# Mutational analysis of a nanobody designed against a PqqD family protein

The starting design was a 121-residue nanobody, modelled with its CDR2 lying along a strand and against the neighbouring helices of a PqqD family protein from unclassified Theionarchaea. All structures and binding outcomes were computed, and none was measured. Numbering is sequential along each chain.

Target sequence: MRLFVVKTGGRTLRVRKEDFGCAILDRDLYVEGNETVYKVLELFSQGKTLEEAIHILAERENASPEEVRKDVLSLIKMFNDFGWFCEFTETEGE

Starting nanobody: QVQLQESGGGVVGPGGSLRLACAFSGRTSATYSAAWFRQTPGEERDFVAAIYRSFGITSYGDFVEGRFTITRDNAKNTVNLQMNFLKPEDTADYYCAANLRPGSVYNSDYWGQGTQVTVSS

The nanobody's Phe55, Thr58 and Tyr60 made backbone hydrogen bonds with the target's Asn34, Glu32 and Tyr30, respectively. Its Tyr52, Ile57, Ser59 and Val105 surrounded target Phe82, and its Phe47 rested on target Leu29. This design was the first lead, and each set of mutations was made on the current lead.

1. G56L+T58Y changed two CDR2 residues: Gly56, which grazed target residues 32–34, and Thr58, the backbone partner of target Glu32. Set against the current lead, the variant was predicted to be a far weaker binder. No reliable pose emerged, although two bulky side chains may have crowded the paired strands.

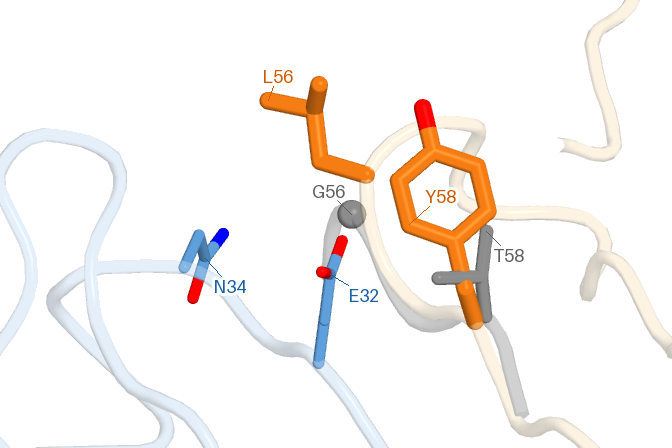
G56L+T58Y laid onto the earlier pose, with old side chains in gray, new ones in orange, and target Glu32 and Asn34 in blue. Throughout, dashed lines are the polar contacts of just the one model drawn; only those that persist from model to model count as bonds in the text.

2. Y52E+S104P replaced Tyr52, which lay against target Phe82, and CDR3 Ser104, which brushed target Asp81. With both in place, predicted binding was much weaker. The complex could not be modelled with confidence. A carboxylate near Asp81 could be repulsive, and proline could have distorted the loop.

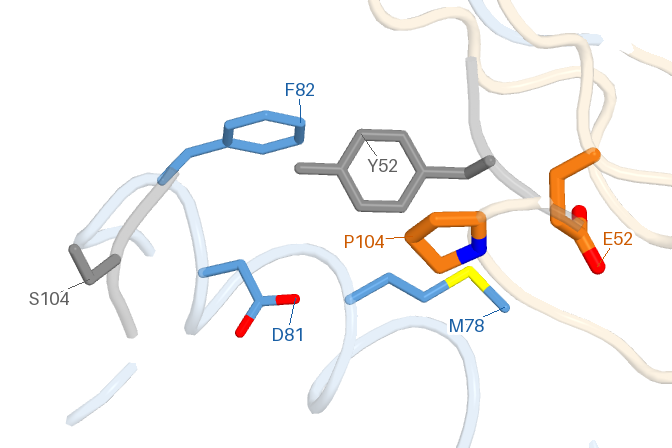
Y52E+S104P beside target Met78, Asp81 and Phe82.

3. Y52I+S59N+V105I altered three of the residues around target Phe82. The modelled hold on the target was far looser than the current lead's. The binding geometry was uncertain, so loss of the aromatic ring at position 52 was only one possible cause.

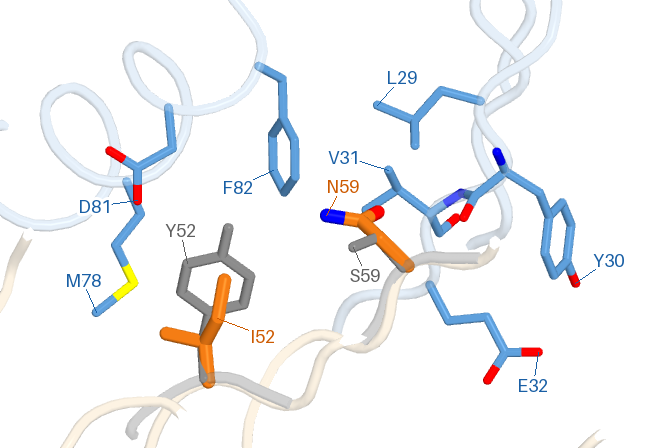
Y52I and S59N laid onto the earlier pose, near target Val31, Met78 and Phe82.

4. T58S+V105I removed a methyl group from the partner of target Glu32 and added one to a CDR3 residue touching target Phe82. In short, the prediction was far better, and this design became the current lead. Ser58 kept the backbone bond, Ile105 reached target Leu29 and Asp81 as well as Phe82, and nanobody Tyr52 gained a hydrogen bond to Asp81. Broader packing by isoleucine was a plausible cause, though neither mutation was tested alone.

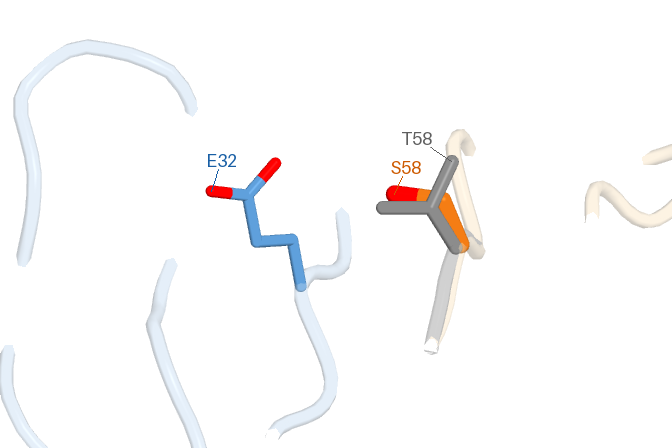
T58S beside target Glu32.

5. Y52R+F55M removed two CDR2 rings. Tyr52 had contacted target Met78, Asp81 and Phe82, while Phe55 had nestled among target Thr36, Asp71, Ser74, Leu75 and Met78. The pair severely impaired predicted binding. No dependable pose was found; flexible chains were probably poor substitutes for flat rings on this surface.

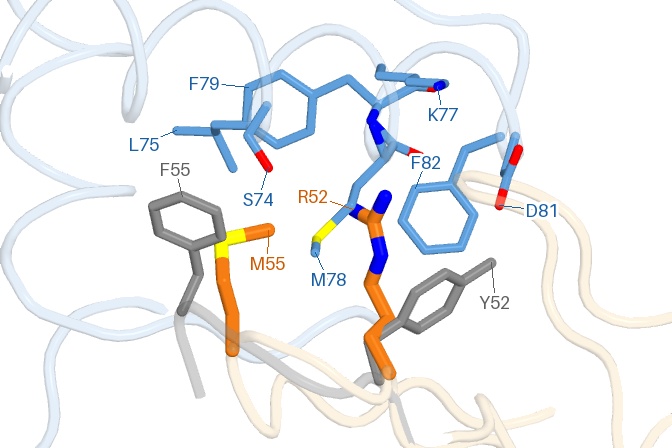
Y52R+F55M laid onto the earlier pose, near target Leu75, Met78, Asp81 and Phe82.

6. F55W+Y106M enlarged the ring in that same pocket and replaced CDR3 Tyr106, which had no persistent target contact. The variant was computed to be a much weaker binder than the current lead. Trp55 kept the bonds to target Asn34 but lost Ser74 and Met78, and nanobody Tyr52 lost its hydrogen bond to target Asp81. The indole may have been too large to seat properly.

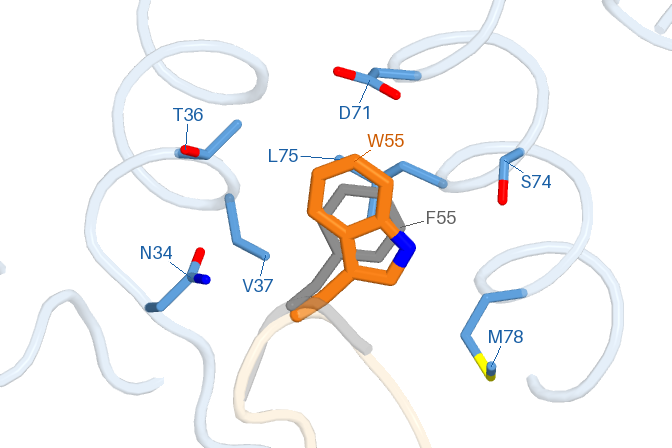
F55W among target Asn34, Thr36, Asp71, Ser74, Leu75 and Met78.

7. I57R+G103H changed Ile57, which sat against target Val37, Met78 and Phe82, and Gly103, whose backbone bonded to target Asp81. With these mutations, expected binding fell far below that of the current lead. The nanobody could not be placed reliably. Burying a charge in that nonpolar patch was a likely penalty, although histidine may have contributed.

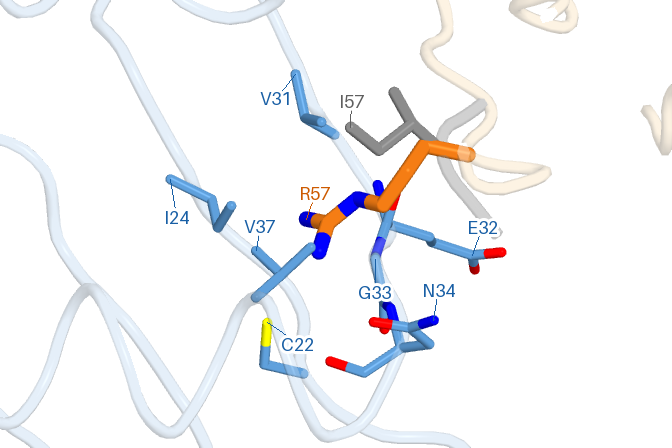
I57R laid onto the earlier pose, near target Ile24, Val31 and Val37.

8. S58T+G103K altered the backbone partners of target Glu32 and Asp81. Judged against the current lead, the predicted hold was far looser. Thr58 kept its bond, but Lys103 only skimmed Asp81, and nanobody Ile105 came away from target Phe82. CDR3 may have shifted in this background, and lysine formed no compensating salt bridge.

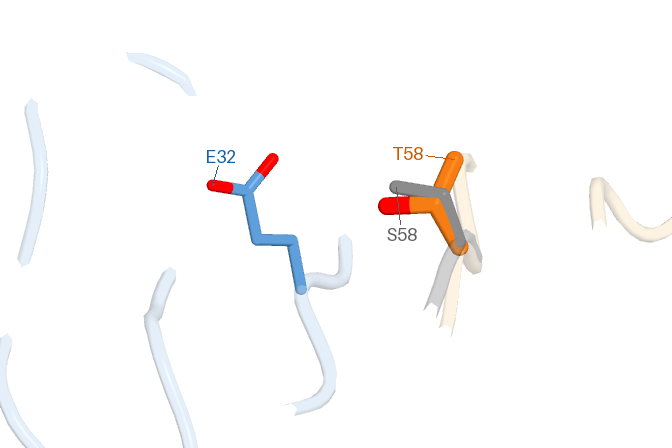
S58T beside target Glu32.

9. G56T+S58K replaced the glycine lightly touching target residues 32–34 and the serine paired with target Glu32. The computed outcome was much worse. No credible pose was obtained. As in design 1, glycine was lost while position 58 grew, and either change could have disturbed the close approach of the backbones.

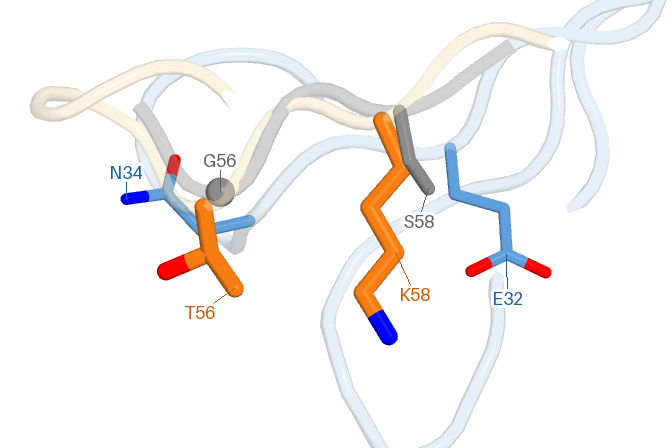
G56T+S58K beside target Glu32 and Asn34.

10. S54P+F55L changed Ser54, in marginal contact with target Met78, and Phe55, which filled the adjoining pocket. Together they sharply reduced predicted binding. The pose was unresolved, but leucine may have underfilled the pocket, or proline may have bent CDR2 away from target Asn34.

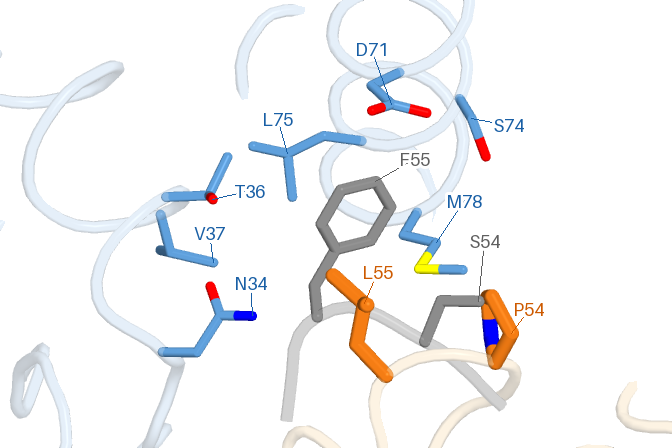
S54P+F55L laid onto the earlier pose, near target Asn34, Leu75 and Met78.

11. Y52R+S58T replaced the tyrosine spanning target Met78, Asp81 and Phe82, and the serine bonded to target Glu32. The variant was predicted to bind far more weakly than the current lead. Arg52 formed a salt bridge with Asp81 and Thr58 added a hydrogen bond to Glu32, but position 52 lost Met78 and Phe82, and nanobody Phe47 left target Leu29. The new polar contacts apparently could not repay the lost nonpolar packing.

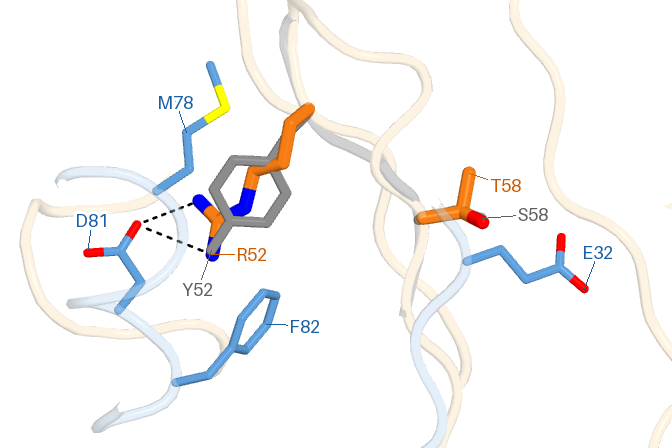
Y52R+S58T beside target Glu32, Met78, Asp81 and Phe82.

12. T28I+S33V+S58T changed two CDR1 residues without lasting target contacts and restored threonine opposite target Glu32. With all three in place, predicted binding was stronger, and this design became the current lead. Ile28 and Val33 stayed off the target, and Thr58 kept the backbone bond. Nanobody Tyr32 gained a hydrogen bond to target Asp81, while Ile105 lost target Phe82. The CDR1 mutations may have acted indirectly through loop shape, but the contacts did not settle this.

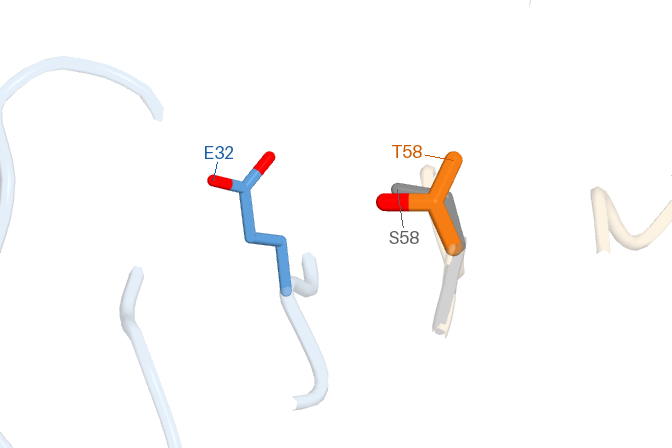
S58T opposite target Glu32.

13. Y32Q+S59P replaced CDR1 Tyr32, which touched target Met78 and bonded to Asp81, and Ser59, which lay against target Leu29, Val31 and Phe82. The modelled hold was neither appreciably firmer nor looser, and the current lead was retained. Gln32 made no stable contact, while Pro59 kept Val31 and Phe82. Either the lost contacts mattered little or a less polar residue 59 offset them.

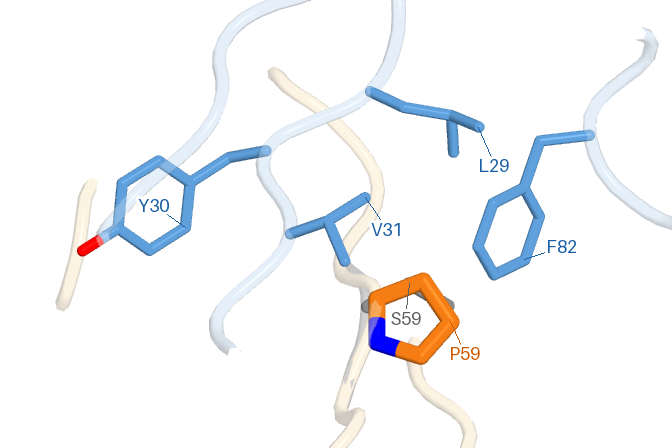
S59P beside target Leu29, Tyr30, Val31 and Phe82.

14. S59L+S108Y changed the same serine and CDR3 Ser108, which had no regular target contact. The prediction was better, making this design the current lead. Leu59 lay on target Val31 and Phe82, and Tyr108 remained outside the interface. Nanobody Thr58 and Gly103 gained hydrogen bonds to target Glu32 and Asp81, and Ile105 gained contact with target Leu29, while nanobody Tyr32 and Phe55 each lost a hydrogen bond. Leucine probably suited the nonpolar patch, although its effect was not isolated.

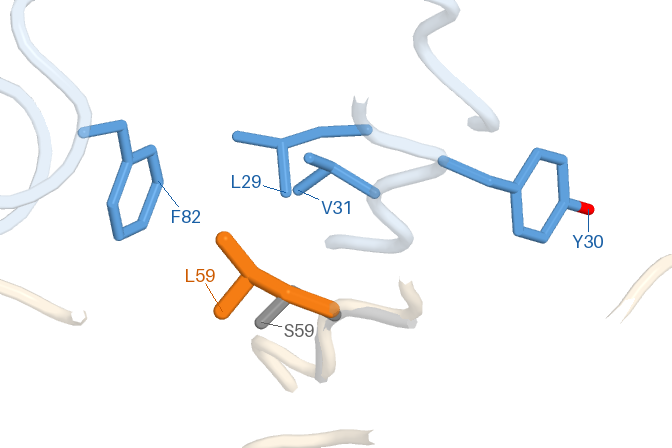
S59L beside target Leu29, Tyr30, Val31 and Phe82.

15. G56N+I57M+Y106L altered Gly56, close to target residues 32–34; Ile57, on target Val37, Met78 and Phe82; and Tyr106, now just reaching target Leu29. The combination impaired predicted binding. Asn56 met target Asn34, Met57 added target Val31 and Phe79, and Leu106 made no steady contact. However, nanobody Phe55 lost target Asp71 and Thr58 lost a hydrogen bond to target Glu32, suggesting that the larger side chains displaced their neighbours.

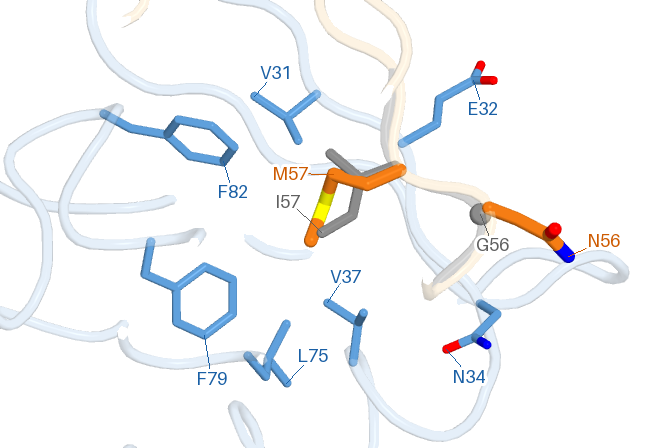
G56N and I57M near target Val31, Asn34, Val37, Phe79 and Phe82.

16. A34S+L59S+G103K changed CDR1 Ala34, which lay off the interface, Leu59 on target Val31 and Phe82, and Gly103, bonded to target Asp81. The variant was predicted to be a roughly equivalent binder and was not carried forward. Ser59 kept Phe82 and bonded to the backbone of target Tyr30, and Lys103 preserved the bond to Asp81, unlike in design 8. New contacts from nanobody Tyr32 and Ser54 may have balanced those that Ile105 lost with target Leu29 and Asp81.

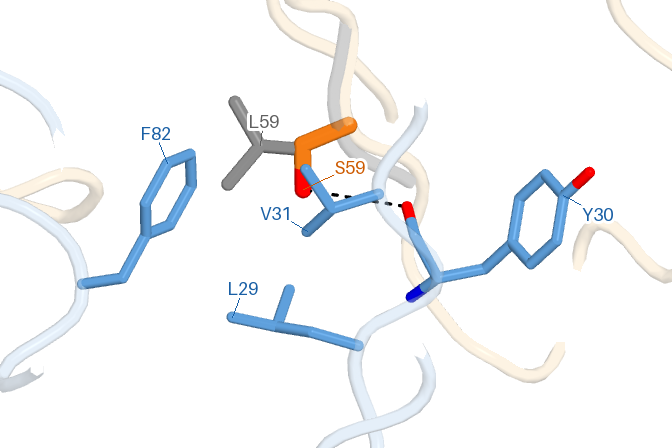
L59S beside target Leu29, Tyr30, Val31 and Phe82.

17. Y32A+Y106I removed one tyrosine resting on target Met78 and another grazing target Leu29. With both replaced, predicted binding was weaker than for the current lead. Neither new residue held a target contact, and Ile105 lost a backbone bond to target Asp81, although nanobody Phe55 and Ser104 each gained a hydrogen bond. Because design 13 had tolerated the loss of Tyr32, its missing ring alone was not a sufficient explanation.

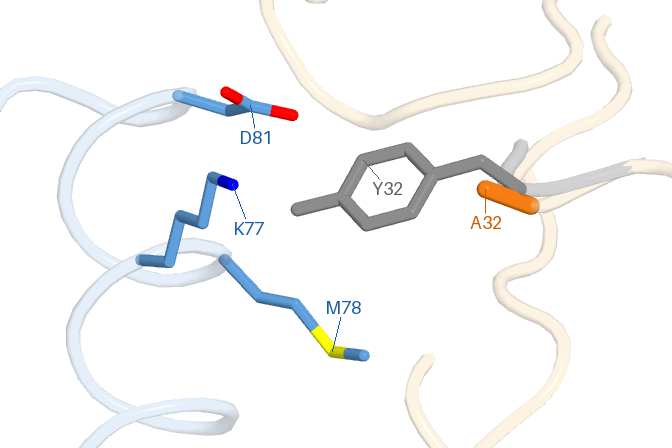
Y32A beside target Lys77, Met78 and Asp81.

Design 14 was the best overall, with a confidently modelled interface and far better predicted binding than the starting nanobody. It carried T28I+S33V+S59L+V105I+S108Y, position 58 having returned to threonine.

Final nanobody: QVQLQESGGGVVGPGGSLRLACAFSGRISATYVAAWFRQTPGEERDFVAAIYRSFGITLYGDFVEGRFTITRDNAKNTVNLQMNFLKPEDTADYYCAANLRPGSIYNYDYWGQGTQVTVSS

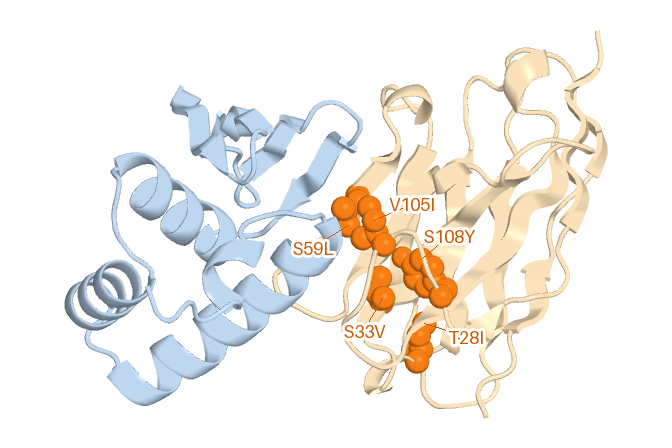
The final complex, with the target in pale blue, the nanobody in pale orange and side chains that differ from the start as orange spheres.

Overall, the predictions favoured a binder that pairs its backbone at positions 55, 58, 60 and 62 with target Asn34, Glu32, Tyr30 and Asp28, while covering the nonpolar surface around target Met78 and Phe82. On the nanobody, this meant aromatic Tyr52 and Phe55, aliphatic Ile57 and Ile105, glycine at 56, and serine or threonine at 58. Tyr52 and the CDR3 backbone supplied hydrogen bonds to target Asp81. Position 59 was more permissive, with leucine in the best design, and lysine at 103 was tolerated in only one combination. Although mutations were always tested in groups, the predictions argued against charges at 52 or 57, replacement of Phe55, and added bulk at 56 and 58.